# Mutating a minibinder against CspF

An asparagine on a strand of the Escherichia coli cold shock-like protein CspF offers its backbone to a 91-residue minibinder, whose fourth strand pairs with it as in a β-sheet. All structures and binding outcomes here are computed predictions, and none is measured experimentally.

Target sequence: MSRKMTGIVKTFDGKSGKGLITPSDGRIDVQLHVSALNLRDAEEITTGLRVEFCRINGLRGPSAANVYLS

Starting binder: MILIRINLLIRLKNGKLEGFRSGYASSEESKKKIRKEAKDFYLKYKDKIEVVFPEVIYRDEDEDDEEYYYAETGTYKVKDLEKFIKDFLNQ

A model of the two together, with the target as the first chain:
Amino acid sequence: MSRKMTGIVKTFDGKSGKGLITPSDGRIDVQLHVSALNLRDAEEITTGLRVEFCRINGLRGPSAANVYLS
Amino acid sequence: MILIRINLLIRLKNGKLEGFRSGYASSEESKKKIRKEAKDFYLKYKDKIEVVFPEVIYRDEDEDDEEYYYAETGTYKVKDLEKFIKDFLNQ
């Protein structure tokens, strides 16, 4: 299990299921896809919420996996 | 060896969300199994689907650091479901 990171949801569009997380460690924003959330959290996700996540690679740059609301 | 995990999140026409998440699969047999499970989940809701949000995560079996994983994701509305099946279920 690699390190978990924290961040804040910067943007989220429920129609496309896409957004951005600003990591707490000051690194560049990572892509958020709603499919990385469990069902309960996907129903609640919105801009400004604190999340835990793992940084992984995505097609268009860094992405978040295993995203959970804190 | 490359492992895969499939997640599907669907939004139904009534606004409700449903979800499927597999474990990681390594053998070709187990990869076929999780694609079949994902397909069965999709077919259960097929006529009620408004949009599908798939995720496939690829992982090297020997790699524990998630920064080395790779994700394929997408957004597939009703008009794009044939492409979703081709891209994510018939692989």
């Amino acid at each position: 299990m690699s390190r978990k990171m924290t961040g804040i949801v910067k943007t989220f569009d429920g129609k496309s299921g896409k957004g951005l997380i600003t990591p707490s460690d000051g690194r560049i924003d990572v892509q958020l896809h709603v499919s990385a959330l469990n069902l309960r959290d996907a129903e609640e996700i919105t801009t400004g919420l604190r999340v835990e996540f793992c940084r992984i690679n995505g097609l268009r740059g860094p992405s978040a996996a295993n995203v959970y609301l804190s | 060896m490359i492992l895969i995990r499939i997640n599907l999140l669907i939004r139904l026409k009534n606004g409700k969300l449903e979800g499927f998440r597999s474990g990681y699969a390594s053998s070709e047999e187990s990869k076929k199994k999780i694609r079949k499970e994902a397909k069965d989940f999709y077919l259960k809701y097929k006529d009620k689907i408004e949009v599908v949000f798939p995720e496939v995560i690829y992982r090297d079996e020997d790699e524990d650091d998630e920064e080395y994983y790779y994700a394929e994701t997408g957004t597939y509305k009703v008009k794009d479901l044939e492409k979703f099946i081709k891209d994510f279920l018939n692989q």

That asparagine, target N57, hydrogen-bonds with the backbone of binder Y69 and A71. Binder L9 and L17 cover a helical patch around target L39, while binder F53 and T75 meet the loop at target S16. Every mutation is in the binder, and each step starts from the best design so far.

## Step 1: E55Q and T73S

E55Q with T73S ranks lower and is dropped. Binder Q55 only grazes target S35 and A36, where glutamate packs, and S73 touches target H33 without threonine's hydrogen bond. Either loosening could explain the result.

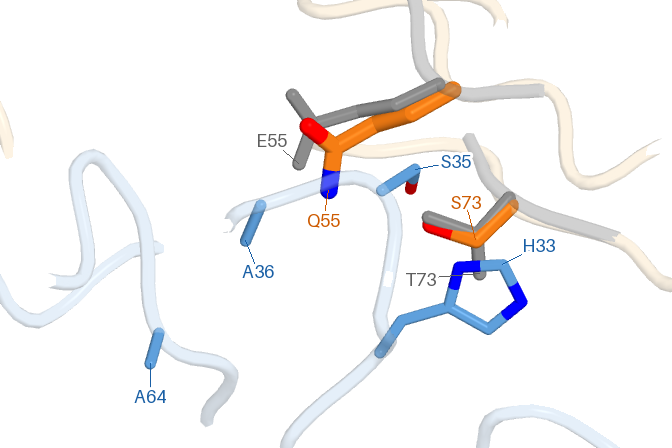
E55Q and T73S, with old side chains in gray, new ones in orange, and target H33, S35, A36 and A64 in blue. Only one of the repeated predictions is pictured each time, with dashes for its possible hydrogen bonds; only those that persist from model to model count as bonds in the text.

## Step 2: E55M and R59K

E55M and R59K leave the ranking about the same and are not kept. Methionine holds on to target A36 but gives up S35. Binder position 59 has no stable target contact with either basic side chain.

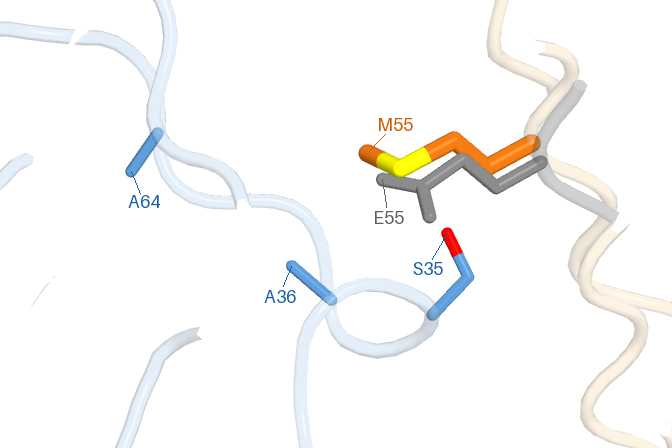
E55M beside target S35, A36 and A64.

## Step 3: Y68P and T75P

With Y68P and T75P, the design comes out far behind in the prediction. Binder P68 gains packing against target C54 and I56, but P75 loses threonine's hydrogen bond to the target S16 backbone, and binder F53 leaves target S16 and G17. Proline lacks both a hydroxyl and a backbone NH, so it plausibly disrupts strand 4, although neither mutation is tried alone.

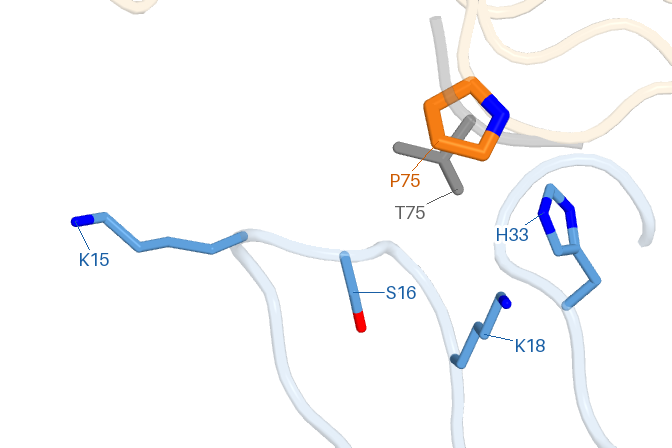
T75P beside target K15, S16, K18 and H33.

## Step 4: R5S and G19L

R5S plus G19L ranks far lower. Beforehand, binder R5 hydrogen-bonds to target N66, and G19 on strand 2 just brushes target L39. The mutant cannot be placed reliably on the target, so crowding by the leucine is only a possibility.

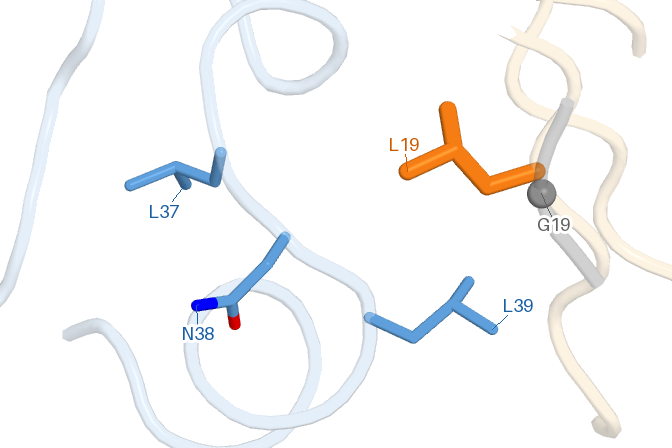
G19L with target L37, N38 and L39.

## Step 5: P54A and I85V

P54A and I85V come out ahead and are carried forward. Binder position 54, on strand 3, lightly touches target S35 before and after, and helix position 85 makes no lasting target contact. Binder T75 gains a hydrogen bond to target H33, and L9 trades target A42 for S35. Removing proline may let the strand settle better, but the valine could also contribute.

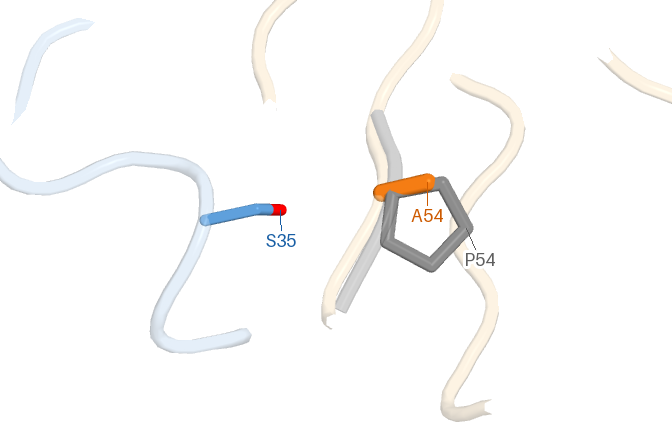
P54A next to target S35.

## Step 6: S30A, R59K and E82K

Together, S30A, R59K and E82K rank level with the best design so far and are set aside. None of these helix and strand positions engages the target steadily, before or after.

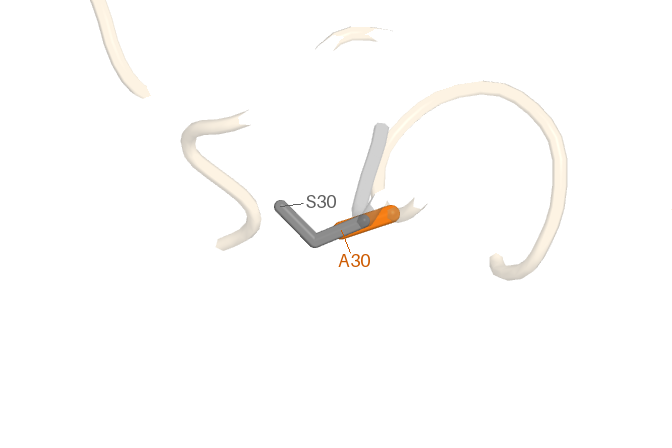
S30A, with no target residue near enough to draw.

## Step 7: R5Q and D64E

R5Q with D64E makes little difference to the ranking and is not adopted. Glutamine loses arginine's hydrogen bond to target N66, and binder loop position 64 loses its backbone pairing with target M1. Both bonds therefore seem dispensable.

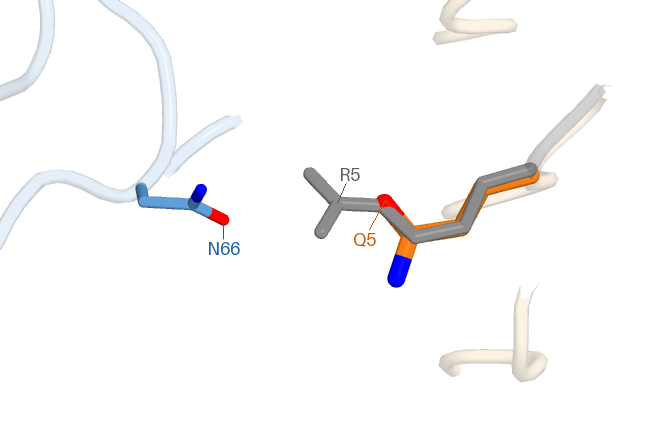
R5Q near target N66.

## Step 8: E55M, R59K and V78A

The combination of E55M, R59K and V78A ranks higher and becomes the best design so far. Methionine rests on target A36 as glutamate does, while binder positions 59 and 78 hold no steady target contact. Binder N7 gains a hydrogen bond to the target S35 backbone. Since E55M and R59K are neutral in step 2, the gain may involve V78A or interplay with the step 5 mutations.

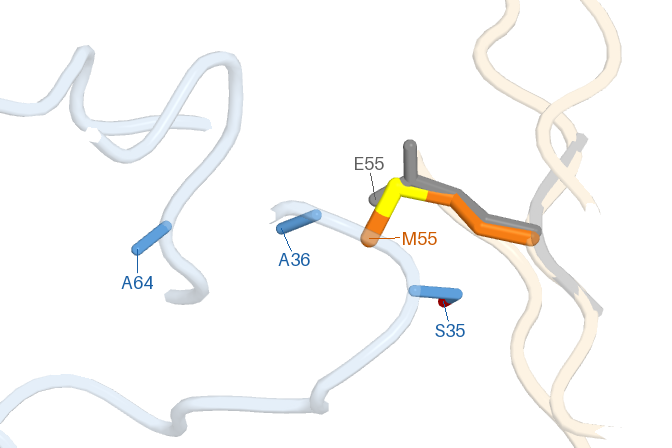
E55M with target S35, A36 and A64.

## Step 9: K46I, K77D and N90D

K46I, K77D and N90D come out about even and are left behind. They make the binder more negative, but at positions with no persistent target contact, which may be why they matter little.

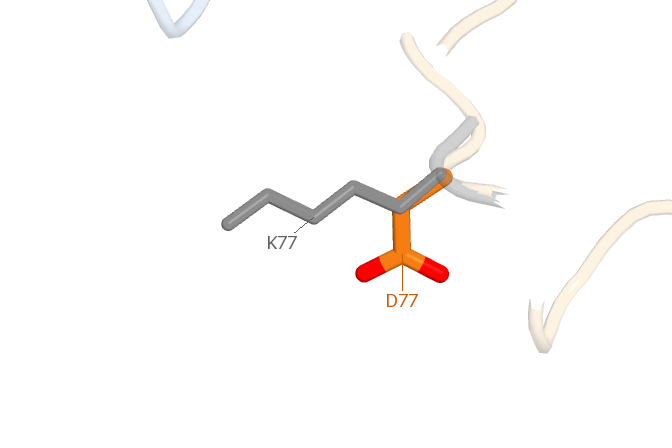
K77D, with no target residue within drawing range.

## Step 10: R5Q and N90D

Pairing R5Q with N90D produces a near tie, so neither is kept. Binder R5 only skims target N66 at this stage, leaving glutamine little to lose. Position 90 stays off the interface.

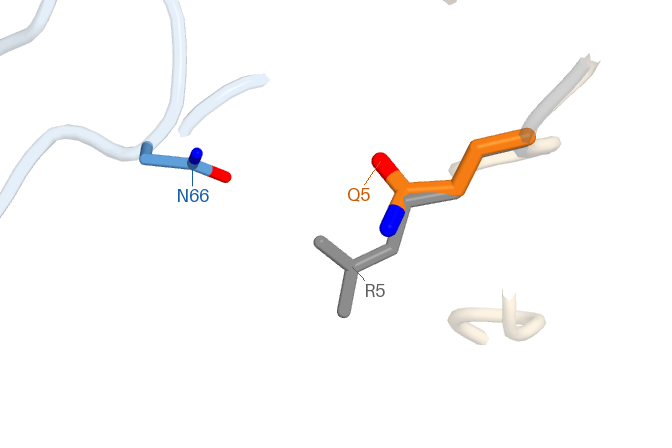
R5Q alongside target N66.

## Step 11: K46I and D64E

After K46I and D64E, the ranking is essentially unchanged and the best design so far stands. Binder position 46 remains out of steady contact, and the longer acid at 64 merely grazes target M1, much as aspartate grazes target M1 and S2.

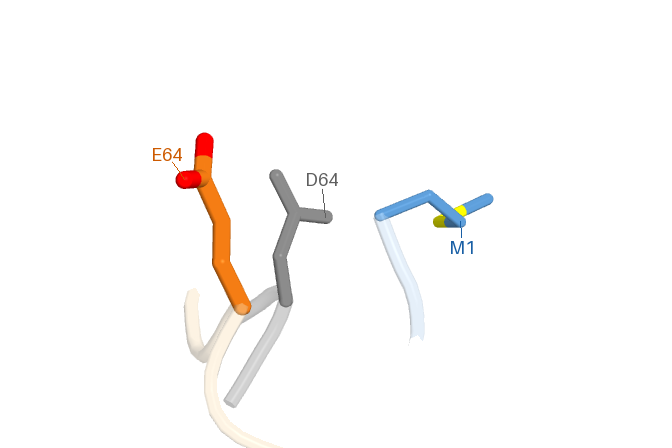
D64E near target M1.

## Step 12: Y69S and T73Q

Y69S and T73Q rank about the same and are not retained. Serine loses tyrosine's hydrogen bond to target S2 but still touches target I56 and pairs with target N57. Glutamine lies against target H33, like threonine. The backbone at binder position 69 appears to matter more than the ring.

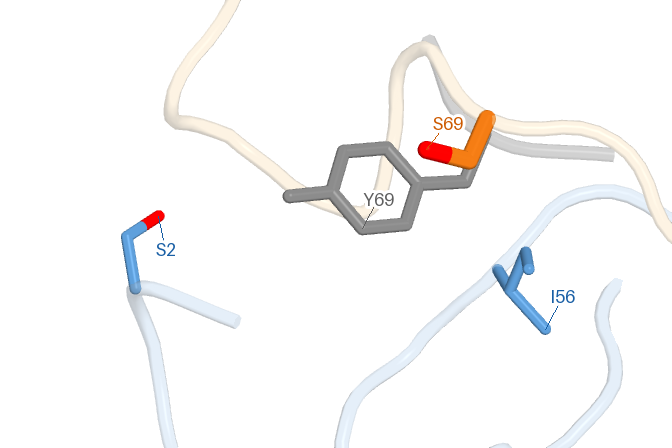
Y69S beside target S2 and I56.

## Step 13: L17F, Y69T and Y70L

L17F, Y69T and Y70L put the design far behind. Binder F17 keeps target A42 and E43 but loses L39, and L70 no longer reaches target L59. Binder T69 retains backbone pairing with target N57, while losing a further bond to it and the bond to target S2. Poorer hydrophobic fit is a plausible cause, but no single mutation can be blamed.

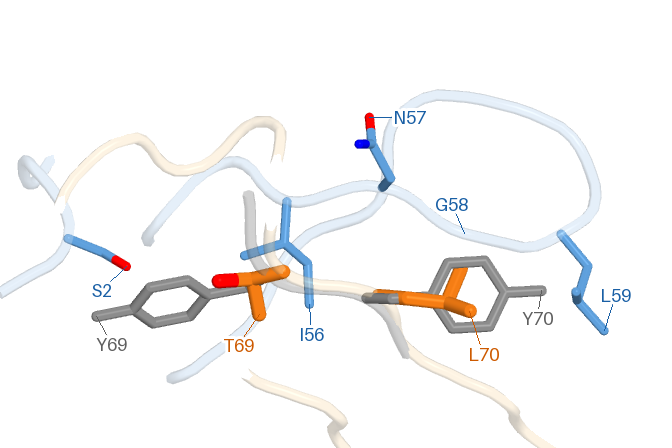
Y70L and Y69T with target S2, I56, N57, G58 and L59.

## Step 14: L3K, Y69W and N90D

L3K, Y69W and N90D hold roughly level and go no further. Tryptophan preserves the contacts with target I56 and N57 and loses the bond to target S2, just as serine does. Binder positions 3 and 90 have no regular target partner.

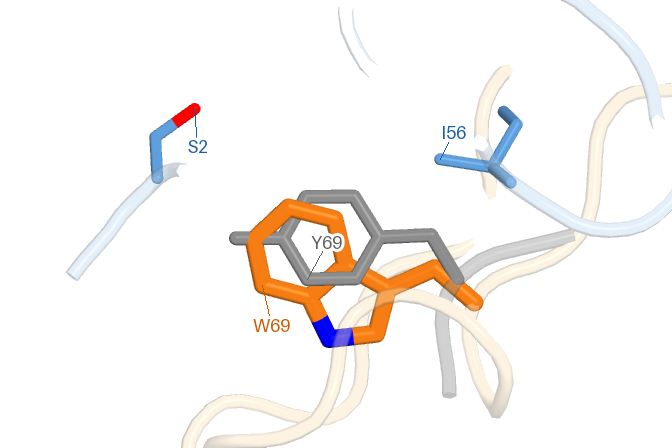
Y69W beside target S2 and I56.

## Step 15: L17I and G19I

The design with L17I and G19I ranks much lower. Binder I17 loses target E43, and I19 presses against target N38 and L39, where glycine barely reaches. Meanwhile, binder L9 loses target L39, and N7 and R21 lose bonds to the backbone of target S35 and A36. Taken with step 4, this suggests that bulk at binder position 19 displaces its neighbours, though it is never changed alone.

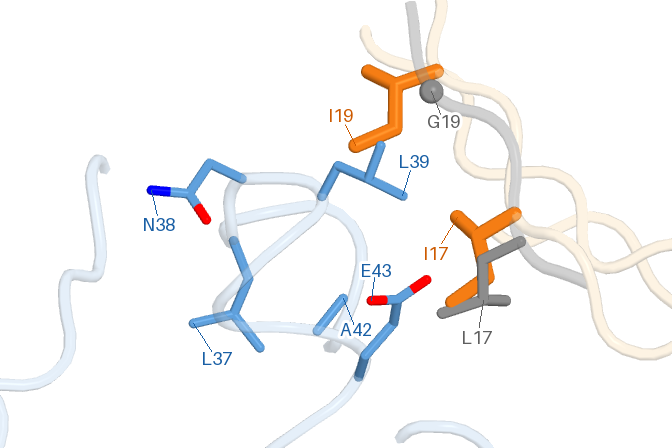
L17I and G19I against target L37, N38, L39, A42 and E43.

## Step 16: Y68Q and E82K

Y68Q and E82K come out slightly ahead and are kept. Glutamine in the binder loop gives up tyrosine's faint touch on target N57, and position 82 stays clear of the interface. Binder Y69 now lies against target M1, but the contacts offer no clear explanation for the small gain.

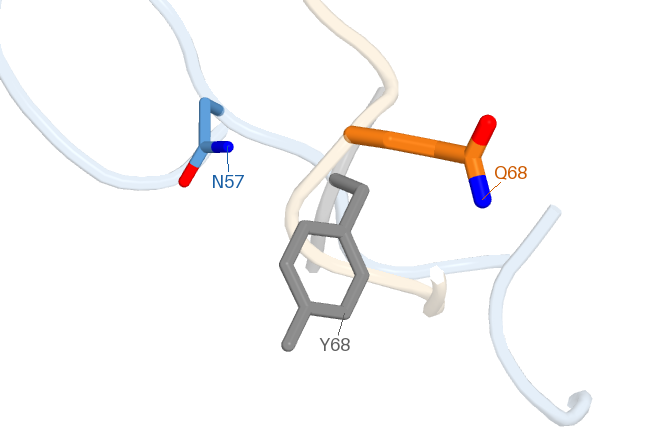
Y68Q near target N57.

## Step 17: Y69M and Y70W

Y69M with Y70W ranks a little lower and is discarded. Methionine keeps target I56 and the backbone bonds to target N57 but loses target M1. Tryptophan rests on target N57 as tyrosine does, and binder A71 loses target I56. The thinner packing may account for the slip.

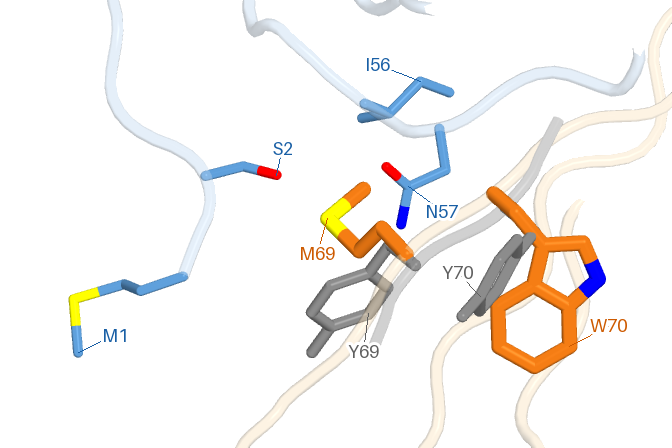
Y69M and Y70W with target M1, S2, I56 and N57.

## Step 18: R21F, Y24M and A71N

R21F, Y24M and A71N scarcely move the ranking and are not taken up. Binder F21 replaces hydrogen bonds to the backbone of target A36 and L37 with packing on target N38 and L39, while binder L17 loses target L39. Binder M24 drops light contacts with target M1 and N66, and N71 keeps its strand pairing and adds a hydrogen bond to target S63. Gains and losses may cancel.

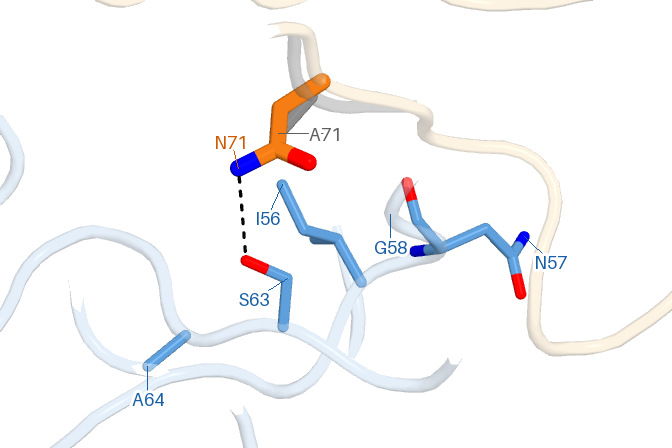
A71N among target I56, N57, G58, S63 and A64.

## The resulting design and what CspF favors

The best design overall comes from step 16 and ranks far higher than the start, with a confidently predicted interface. It carries P54A, E55M, R59K, Y68Q, V78A, E82K and I85V.

Final binder: MILIRINLLIRLKNGKLEGFRSGYASSEESKKKIRKEAKDFYLKYKDKIEVVFAMVIYKDEDEDDEEQYYAETGTYKAKDLKKFVKDFLNQ

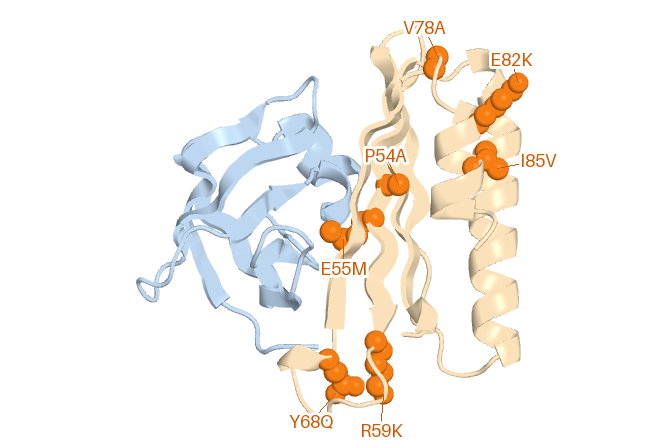
The whole final complex, with the target pale blue, the binder pale orange and side chains that differ from the start as orange spheres.

The predictions favor a binder strand that pairs with target N57 through positions 69 and 71. Position 69 tolerates serine or tryptophan, but both designs that replace binder Y70 along with it rank lower. Further along, they favor a hydrogen-bonding threonine at 75 and an aromatic F53, both facing target S16 and H33.

Around target L39, the favored binder has leucines at 9 and 17 and glycine at 19. Its polar N7 and R21 reach the target backbone, although R21 appears replaceable, and A54 and M55 sit by target S35 and A36.

Judging from combined mutations, the changes to avoid are bulk at binder position 19, reshaping L17, and prolines in or beside strand 4.